Substitutions in a minibinder against an Actinoalloteichus DUF4235 protein

A lone histidine stands among the small and hydrophobic residues of a helical site on the target, a DUF4235 family protein from Actinoalloteichus. Facing it is a minibinder of 91 residues. All structures and outcomes here are computed rather than measured, so real binding may differ.

Target sequence: MDDSEIDMTKLNKLFGLIGIVGGAAAAFGQFRKARKSSDRLELAHALTNLAVTVTGAALFARSLRKDDQE

Starting binder: SELEIIHLLLIIRQIEIIEAEIDRNGPTDEEINQLLFALGQFIFFIGEQLRRNPSRRVRRLKRRAIRILRRIAPRINSPRFRFALRVLERL

Modelled complex:
Amino acid sequence: MDDSEIDMTKLNKLFGLIGIVGGAAAAFGQFRKARKSSDRLELAHALTNLAVTVTGAALFARSLRKDDQE
Amino acid sequence: SELEIIHLLLIIRQIEIIEAEIDRNGPTDEEINQLLFALGQFIFFIGEQLRRNPSRRVRRLKRRAIRILRRIAPRINSPRFRFALRVLERL
């Protein structure tokens, strides 16, 4: 009966999953390009993206494990 | 916890870096996609914090992110970005 609550939860989780998977793929490609170009802004971005995505994956996995344990 | 807050701050930093790249080179498909990926993570994790640990700090992080994203929005032509930004605004 609460279709909007179910849709919001699924939508938000989908946003998170796509962001993490897409971010990881983009981070690897960006890192390879930044190494070749010596562009400091691109290198800073690649490192930040990697940190964001790795941390996000760990936190997302913890969230899923907590749901399963309960 | 502090790790969740640090993560949100890192995402905001990434968004700021992407804004700088757009200022320098103009918006590219790669930058728009990276922005969408960052925004997707922010939507999920800020939403978790708003549900579990609502606080003035969490609301300030949300407002800071929205301010930056609204500044970027007129520079890109992306319906997906506009949709995601509306989702964030309604959290």

The binder's first helix runs along the target from Asp39 to Leu59, passing that histidine, His45. Its second helix crosses a glycine-rich stretch around target Gly19, and its fourth meets target Phe15. Every substitution is in the binder, and each mutant is built on and compared with the running best, initially the starting design.

What does alanine in place of Ile43 do to predicted affinity? It lowers it. Isoleucine on the second helix rests against target Phe15, whereas alanine makes no lasting contact. A methyl group is probably too small to cover the aromatic ring.

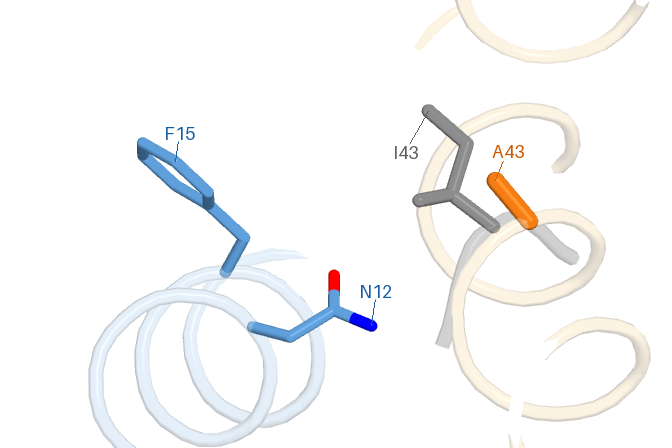
Alanine (orange) in place of Ile43 (gray), with target Asn12 and Phe15 in blue. The close-ups each come from a single predicted structure, whose polar contacts are dashed; the text counts only contacts that most of the models share.

Is the predicted effect of arginine in place of Glu21, asparagine in place of Phe37 and arginine in place of Pro74 positive, negative or null? Negative. Arg21 trades a hydrogen bond to target His45 for a salt bridge to Glu42. Asn37 bonds to the backbone of target Gly22 but gives up the ring's contacts with Ile18, Gly23 and Ala26. Position 74 has no steady target contact either way, and this mutant alone cannot assign the blame.

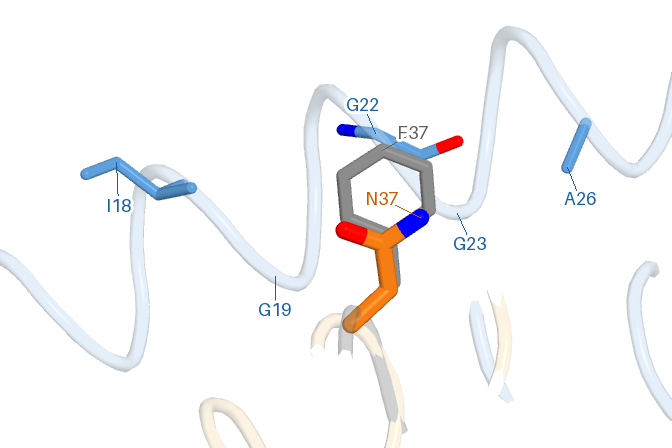
Asparagine in place of Phe37, beside target Ile18, Gly19, Gly22, Gly23 and Ala26.

Does valine in place of Gln41 weaken the modelled interaction? Yes, it does. Both of these second-helix side chains lie against target Gly19 and Ile20, but valine loses the hydrogen bond to the Gly19 backbone and apparently offers nothing in return.

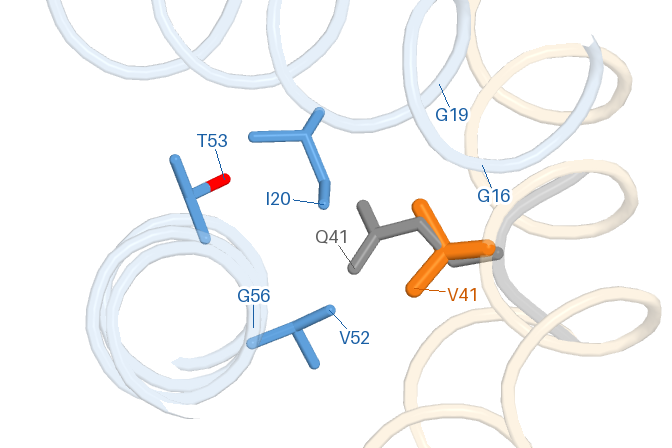
Valine in place of Gln41, near target Gly19 and Ile20.

What consequence do asparagine in place of Phe37 and leucine in place of Gln41 have for binding? Predicted binding becomes stronger, and this mutant is now the running best. Asn37 exchanges broad packing for a hydrogen bond to the target's Gly22 backbone. Leu41 gives up a hydrogen bond but stays on target Gly19 and Ile20, perhaps filling the space over the glycine better than the shorter valine. Neither substitution is tested alone.

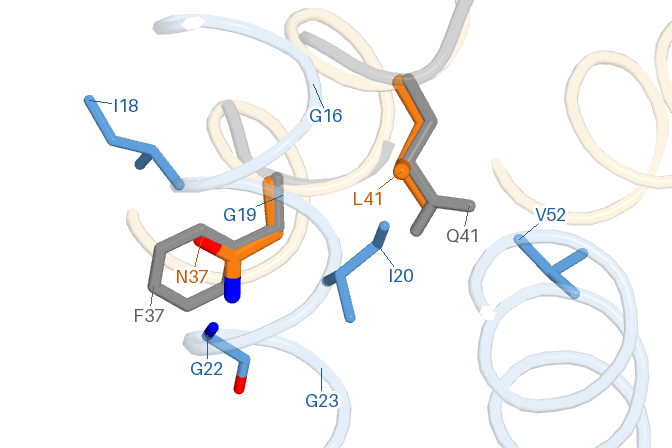
Leucine in place of Gln41 and asparagine in place of Phe37, near target Gly19, Ile20 and Gly22.

Is aspartate in place of Glu21 a gain, a loss or neutral for binding? A large predicted loss. Glutamate on the first helix touches target Leu41 and hydrogen-bonds to His45, while aspartate holds neither. The charge is the same, so the likely cause is a side chain one carbon too short.

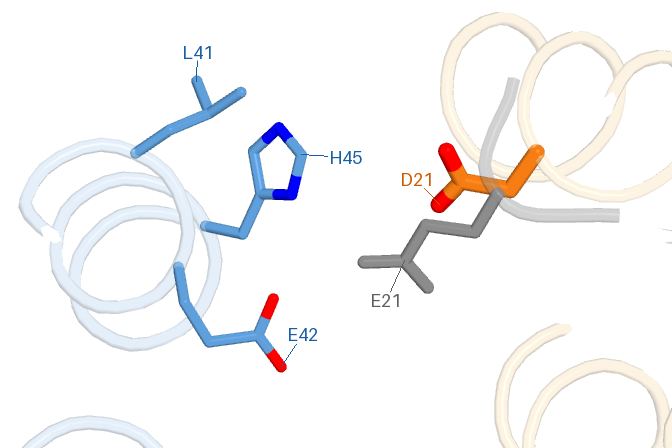
Aspartate in place of Glu21, with target Leu41, Glu42 and His45.

How would affinity compare with glutamate in place of both Gln34 and Arg52? It is predicted to be far lower. Glu34 goes from glutamine's packing against target His45 to hydrogen bonds with Gln30 and His45. Glu52, however, loses arginine's salt bridge to target Asp67 and only grazes Lys66. Reversing that charge may outweigh the new bonds, though the two effects are not separated.

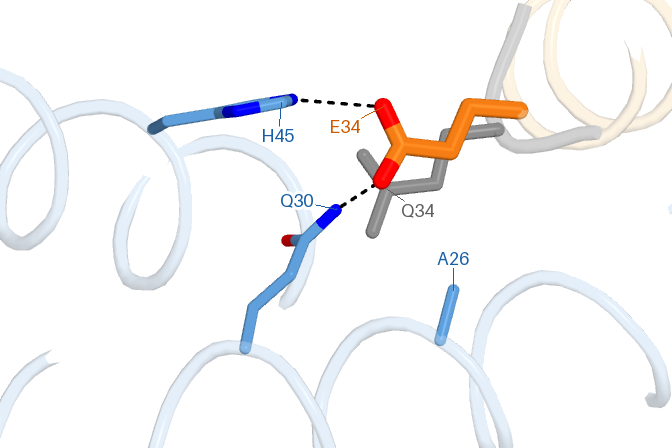
Glutamate in place of Gln34, with target Ala26, Gln30 and His45.

What do valine in place of Leu10 and methionine in place of Gln14 do to computed affinity? They lower it sharply. Val10 settles on target Val52, which leucine only brushes. Met14 also reaches Val52, but lacks glutamine's hydrogen bond to target Asn49 and contact with Thr48. This polar patch may suit an amide better, although the smaller residue at position 10 could also matter.

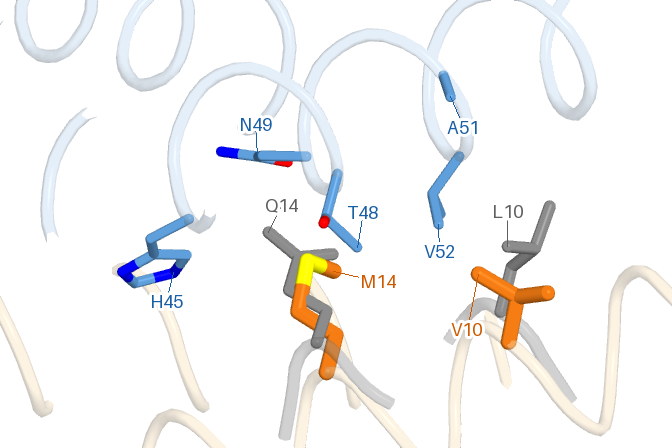
Methionine in place of Gln14 and valine in place of Leu10, near target Thr48, Asn49 and Val52.

Is the predicted effect of tyrosine in place of Ala20 and tryptophan in place of Arg24 positive, negative or null? Strongly negative. Both original residues, late in the first helix, touch target Leu41, and the arginine forms a salt bridge with target Asp39. Neither aromatic replacement finds a steady partner, suggesting that bulk is no substitute for fit and charge here.

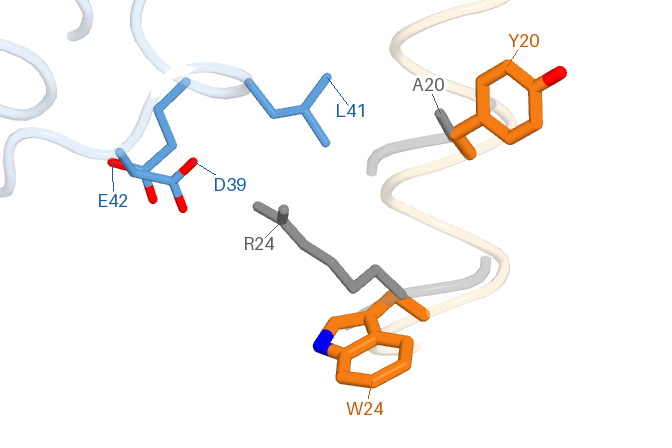
Tryptophan in place of Arg24 and tyrosine in place of Ala20, near target Asp39 and Leu41.

Does proline in place of His7 weaken the modelled interaction? Yes, severely. Histidine hydrogen-bonds to the backbone of target Val52 and Gly56 and lies against Thr55 and Leu59. The mutant cannot be placed reliably, so its contacts are unknown. Proline cannot donate such bonds and probably also distorts the first helix.

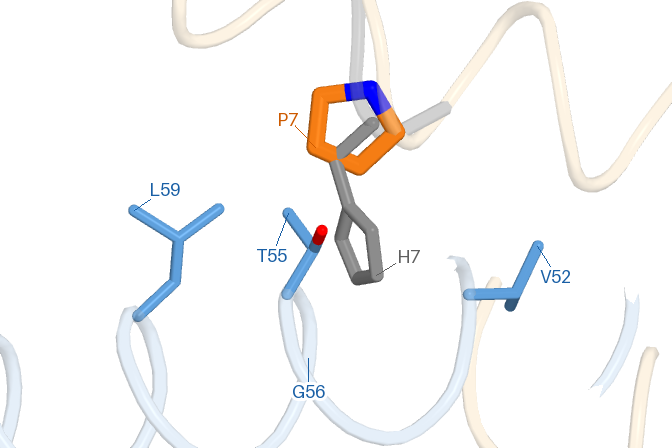
Proline in place of His7, with target Val52, Thr55, Gly56 and Leu59.

What consequence does phenylalanine in place of Leu41 have? Predicted binding becomes weaker. The ring keeps leucine's contacts with target Gly19 and Ile20 and adds Val52, Thr53 and Gly56, so the contacts alone do not explain the drop. It may crowd the space between the target's helices.

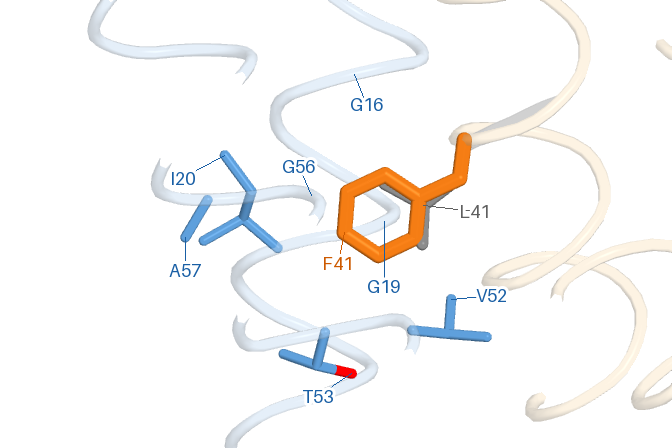
Phenylalanine in place of binder Leu41, among target Gly19, Ile20, Val52, Thr53 and Gly56.

Do histidine in place of Arg51, leucine in place of Phe83 and serine in place of Ala84 amount to a gain, a loss or no change? A large loss in predicted binding. On the fourth helix, Phe83 and Ala84 both press against target Phe15, whereas Leu83 lets go and Ser84 hardly reaches it. His51 loses a faint contact with target Asp67. Uncovering the target's ring seems the likelier cause, but it is not isolated.

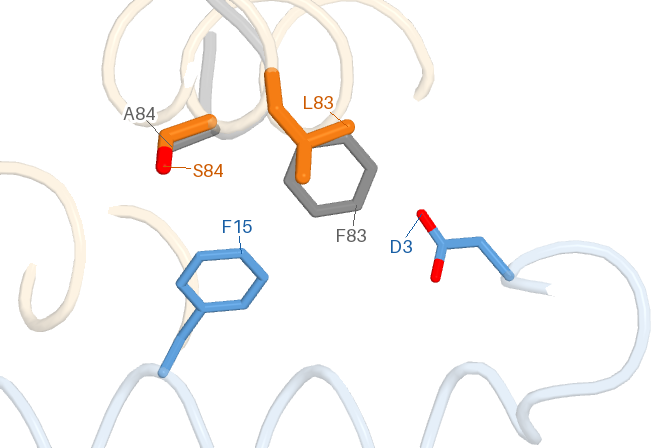
Leucine in place of Phe83 and serine in place of Ala84, with target Asp3 and Phe15.

How would a binder differing from the running best only by glutamine in place of Leu91 compare? It has higher predicted affinity and becomes the running best. Leucine at the chain's end merely skims target Met8 and Asn12, while glutamine hydrogen-bonds to Asn12. Pairing two amides plausibly makes better use of this position.

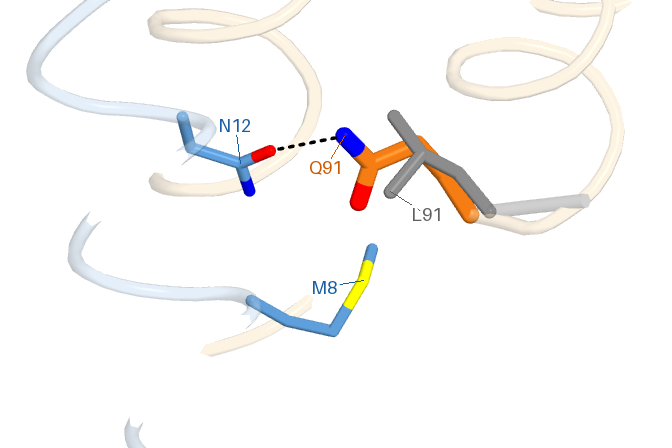
Glutamine in place of Leu91, with target Met8 and Asn12.

What do glutamate in place of Gly40 and phenylalanine in place of Gly47 do to expected affinity? They lower it greatly. Where the glycines scarcely meet the target, Glu40 now contacts its Phe15 and Phe47 its Asn12. Yet binder Ala84 and Ile43 lose those same respective partners, suggesting that added bulk on the second helix displaces existing packing.

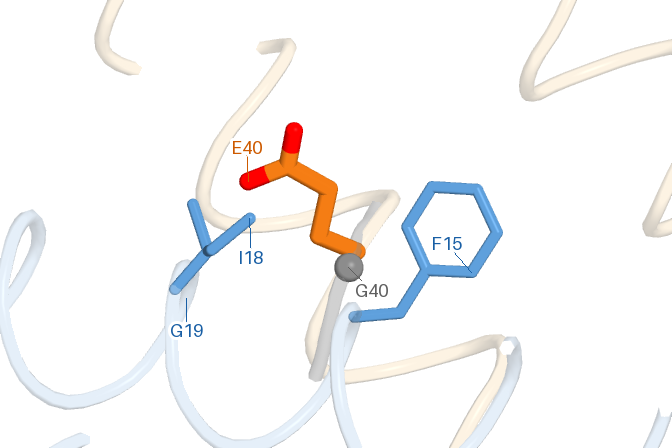
Glutamate in place of Gly40, near target Phe15, Ile18 and Gly19.

Is the predicted effect of serine in place of Gln34, tyrosine in place of Phe44 and arginine in place of Glu48 positive, negative or null? Positive, and all three enter the running best. Ser34 leaves target His45 and hydrogen-bonds to Gln30. Tyr44 keeps the ring's contacts, including target Lys13 and Phe60, and adds a hydrogen bond to Ser63. Arg48 gives up glutamate's bond to that serine but turns a like-charge encounter with target Asp67 into a salt bridge. Any of these could contribute.

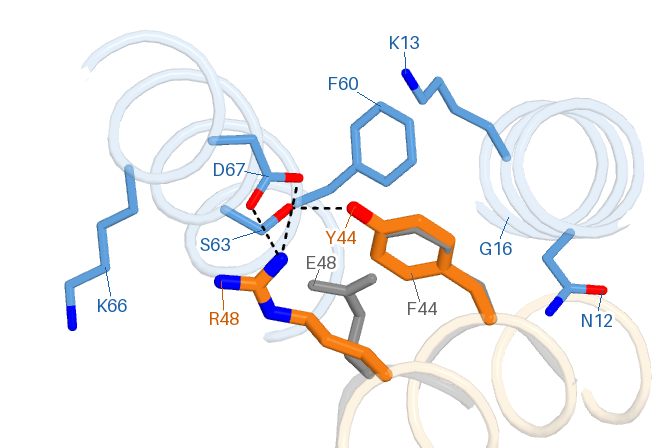
Tyrosine in place of Phe44 and arginine in place of Glu48, near target Phe60, Ser63 and Asp67.

Does tyrosine in place of Ser34 weaken the modelled interaction? No, it is essentially unaffected, and the running best keeps serine. The hydrogen bond to target Gln30 gives way to packing against Ala26, Gln30 and His45, apparently an even trade.

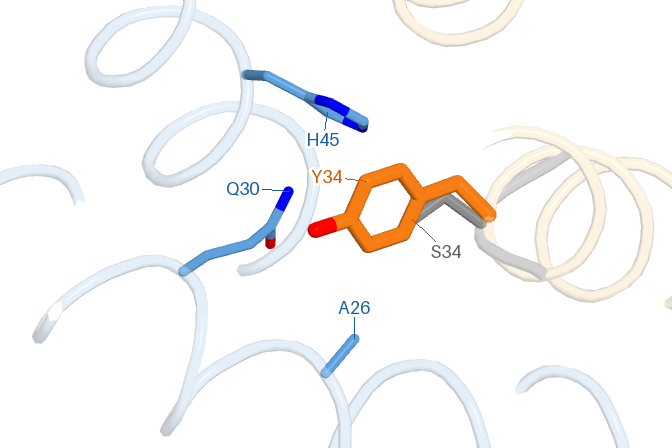
Tyrosine in place of Ser34, with target Ala26, Gln30 and His45.

What consequence does asparagine in place of Ile17 have? Computed binding becomes weaker. Isoleucine spans target Ala44, His45 and Thr48, while asparagine retains only the histidine. Binder Ile11, Ile18 and Ala20 also lose contacts, so the hydrophobic side chain may help seat the first helix.

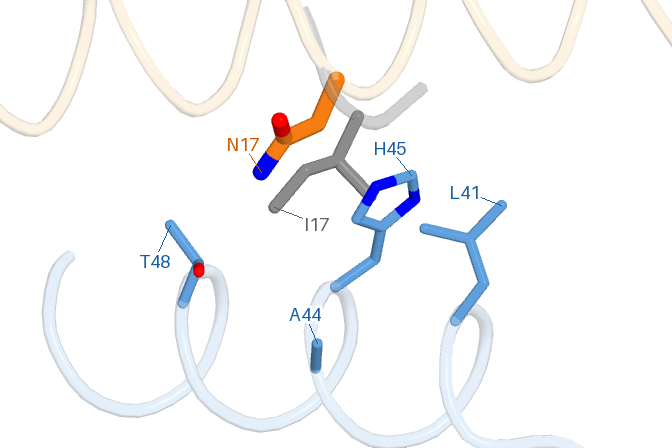
Asparagine in place of Ile17, near target Ala44, His45 and Thr48.

Is the mutant with alanine in place of Tyr44 and glutamate in place of both Arg48 and Gln49 a gain, a loss or neutral? A large predicted loss. Ala44 forfeits the ring's broad packing and its bond to target Ser63. The salt bridges from binder positions 48 and 52 to target Asp67 both disappear, while position 49 has no steady contact before or after. Lost packing and added negative charge may share the blame.

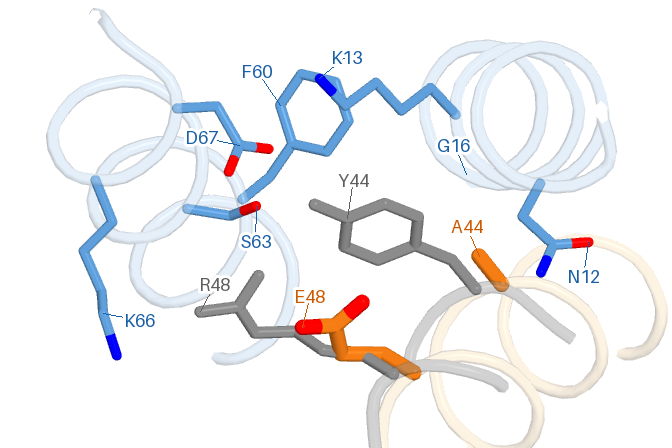
Alanine in place of Tyr44 and glutamate in place of Arg48, near target Phe60, Ser63 and Asp67.

How would affinity compare with phenylalanine in place of Ile11 and proline in place of Glu21? It is expected to be much lower. Phe11 only brushes target Val52, on which isoleucine rests, and Pro21 keeps target Leu41 but loses His45. Binder Glu4 and His7 also shed contacts, hinting that one or both substitutions shift the first helix.

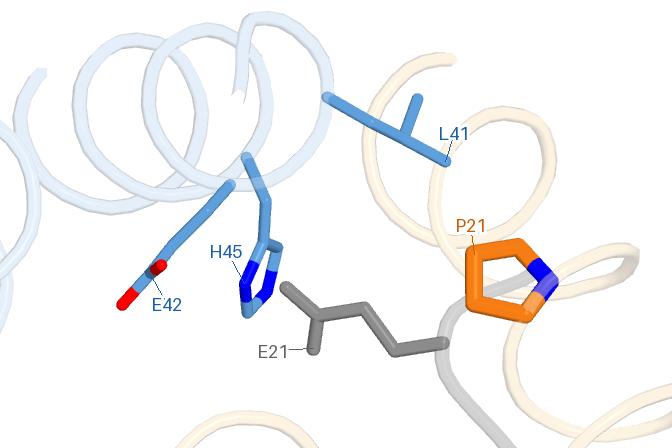
Proline in place of Glu21, with target Leu41, Glu42 and His45.

What does arginine in place of Glu21, by itself, do to predicted affinity? Nothing meaningful, so glutamate stays. Arginine still lies against target Leu41 and His45, exchanging the hydrogen bond for a salbridge with Glu42 while approaching the target's positively charged Lys33. Reach seems to matter more than charge. The earlier loss with Arg21 may therefore reflect its companion substitutions, though the surrounding design has since changed.

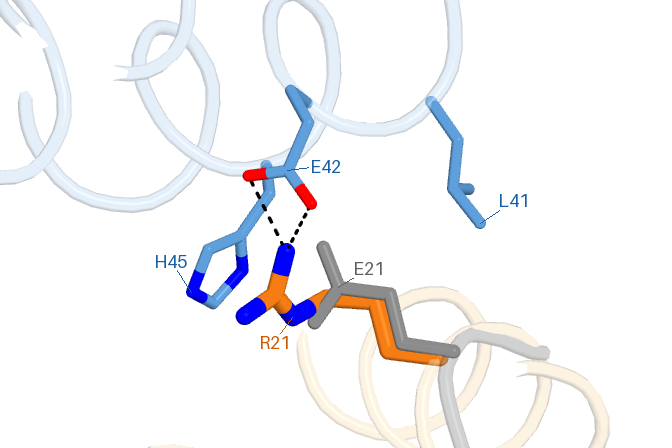
Arginine in place of Glu21, with target Leu41, Glu42 and His45.

The overall best design carries Ser34, Asn37, Leu41, Tyr44, Arg48 and Gln91. It is predicted to bind far better than the start, with a confidently modelled interface.

Final binder: SELEIIHLLLIIRQIEIIEAEIDRNGPTDEEINSLLNALGLFIYFIGRQLRRNPSRRVRRLKRRAIRILRRIAPRINSPRFRFALRVLERQ

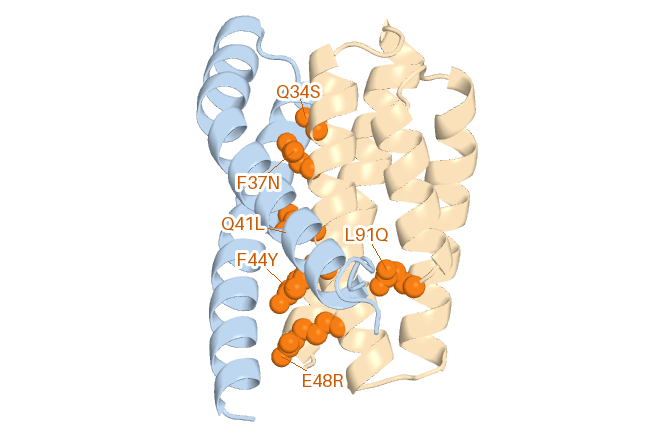
The final complex, with the target pale blue, the binder pale orange and side chains that differ from the start as orange spheres.

Along the binder's first helix, the predictions favor His7 bonding to the target's backbone, hydrophobic Ile17, and a side chain at position 21 long enough to reach target His45. Combined substitutions also support keeping Ile11, polar Gln14 and positively charged Arg24.

On the second helix, they favor a medium-sized leucine at 41 together with Asn37, an aromatic ring at 44, and arginines at 48 and 52 facing target Asp67. Position 34 accepts serine or tyrosine. Target Phe15 is best kept covered by binder Ile43, Phe83 and Ala84, and an amide at 91 suits target Asn12. The predictions argue against proline in the first helix, shortened side chains at 21 and 43, acidic residues near target Asp67, a ring at 41, and added bulk at the binder pairs 20 and 24 or 40 and 47.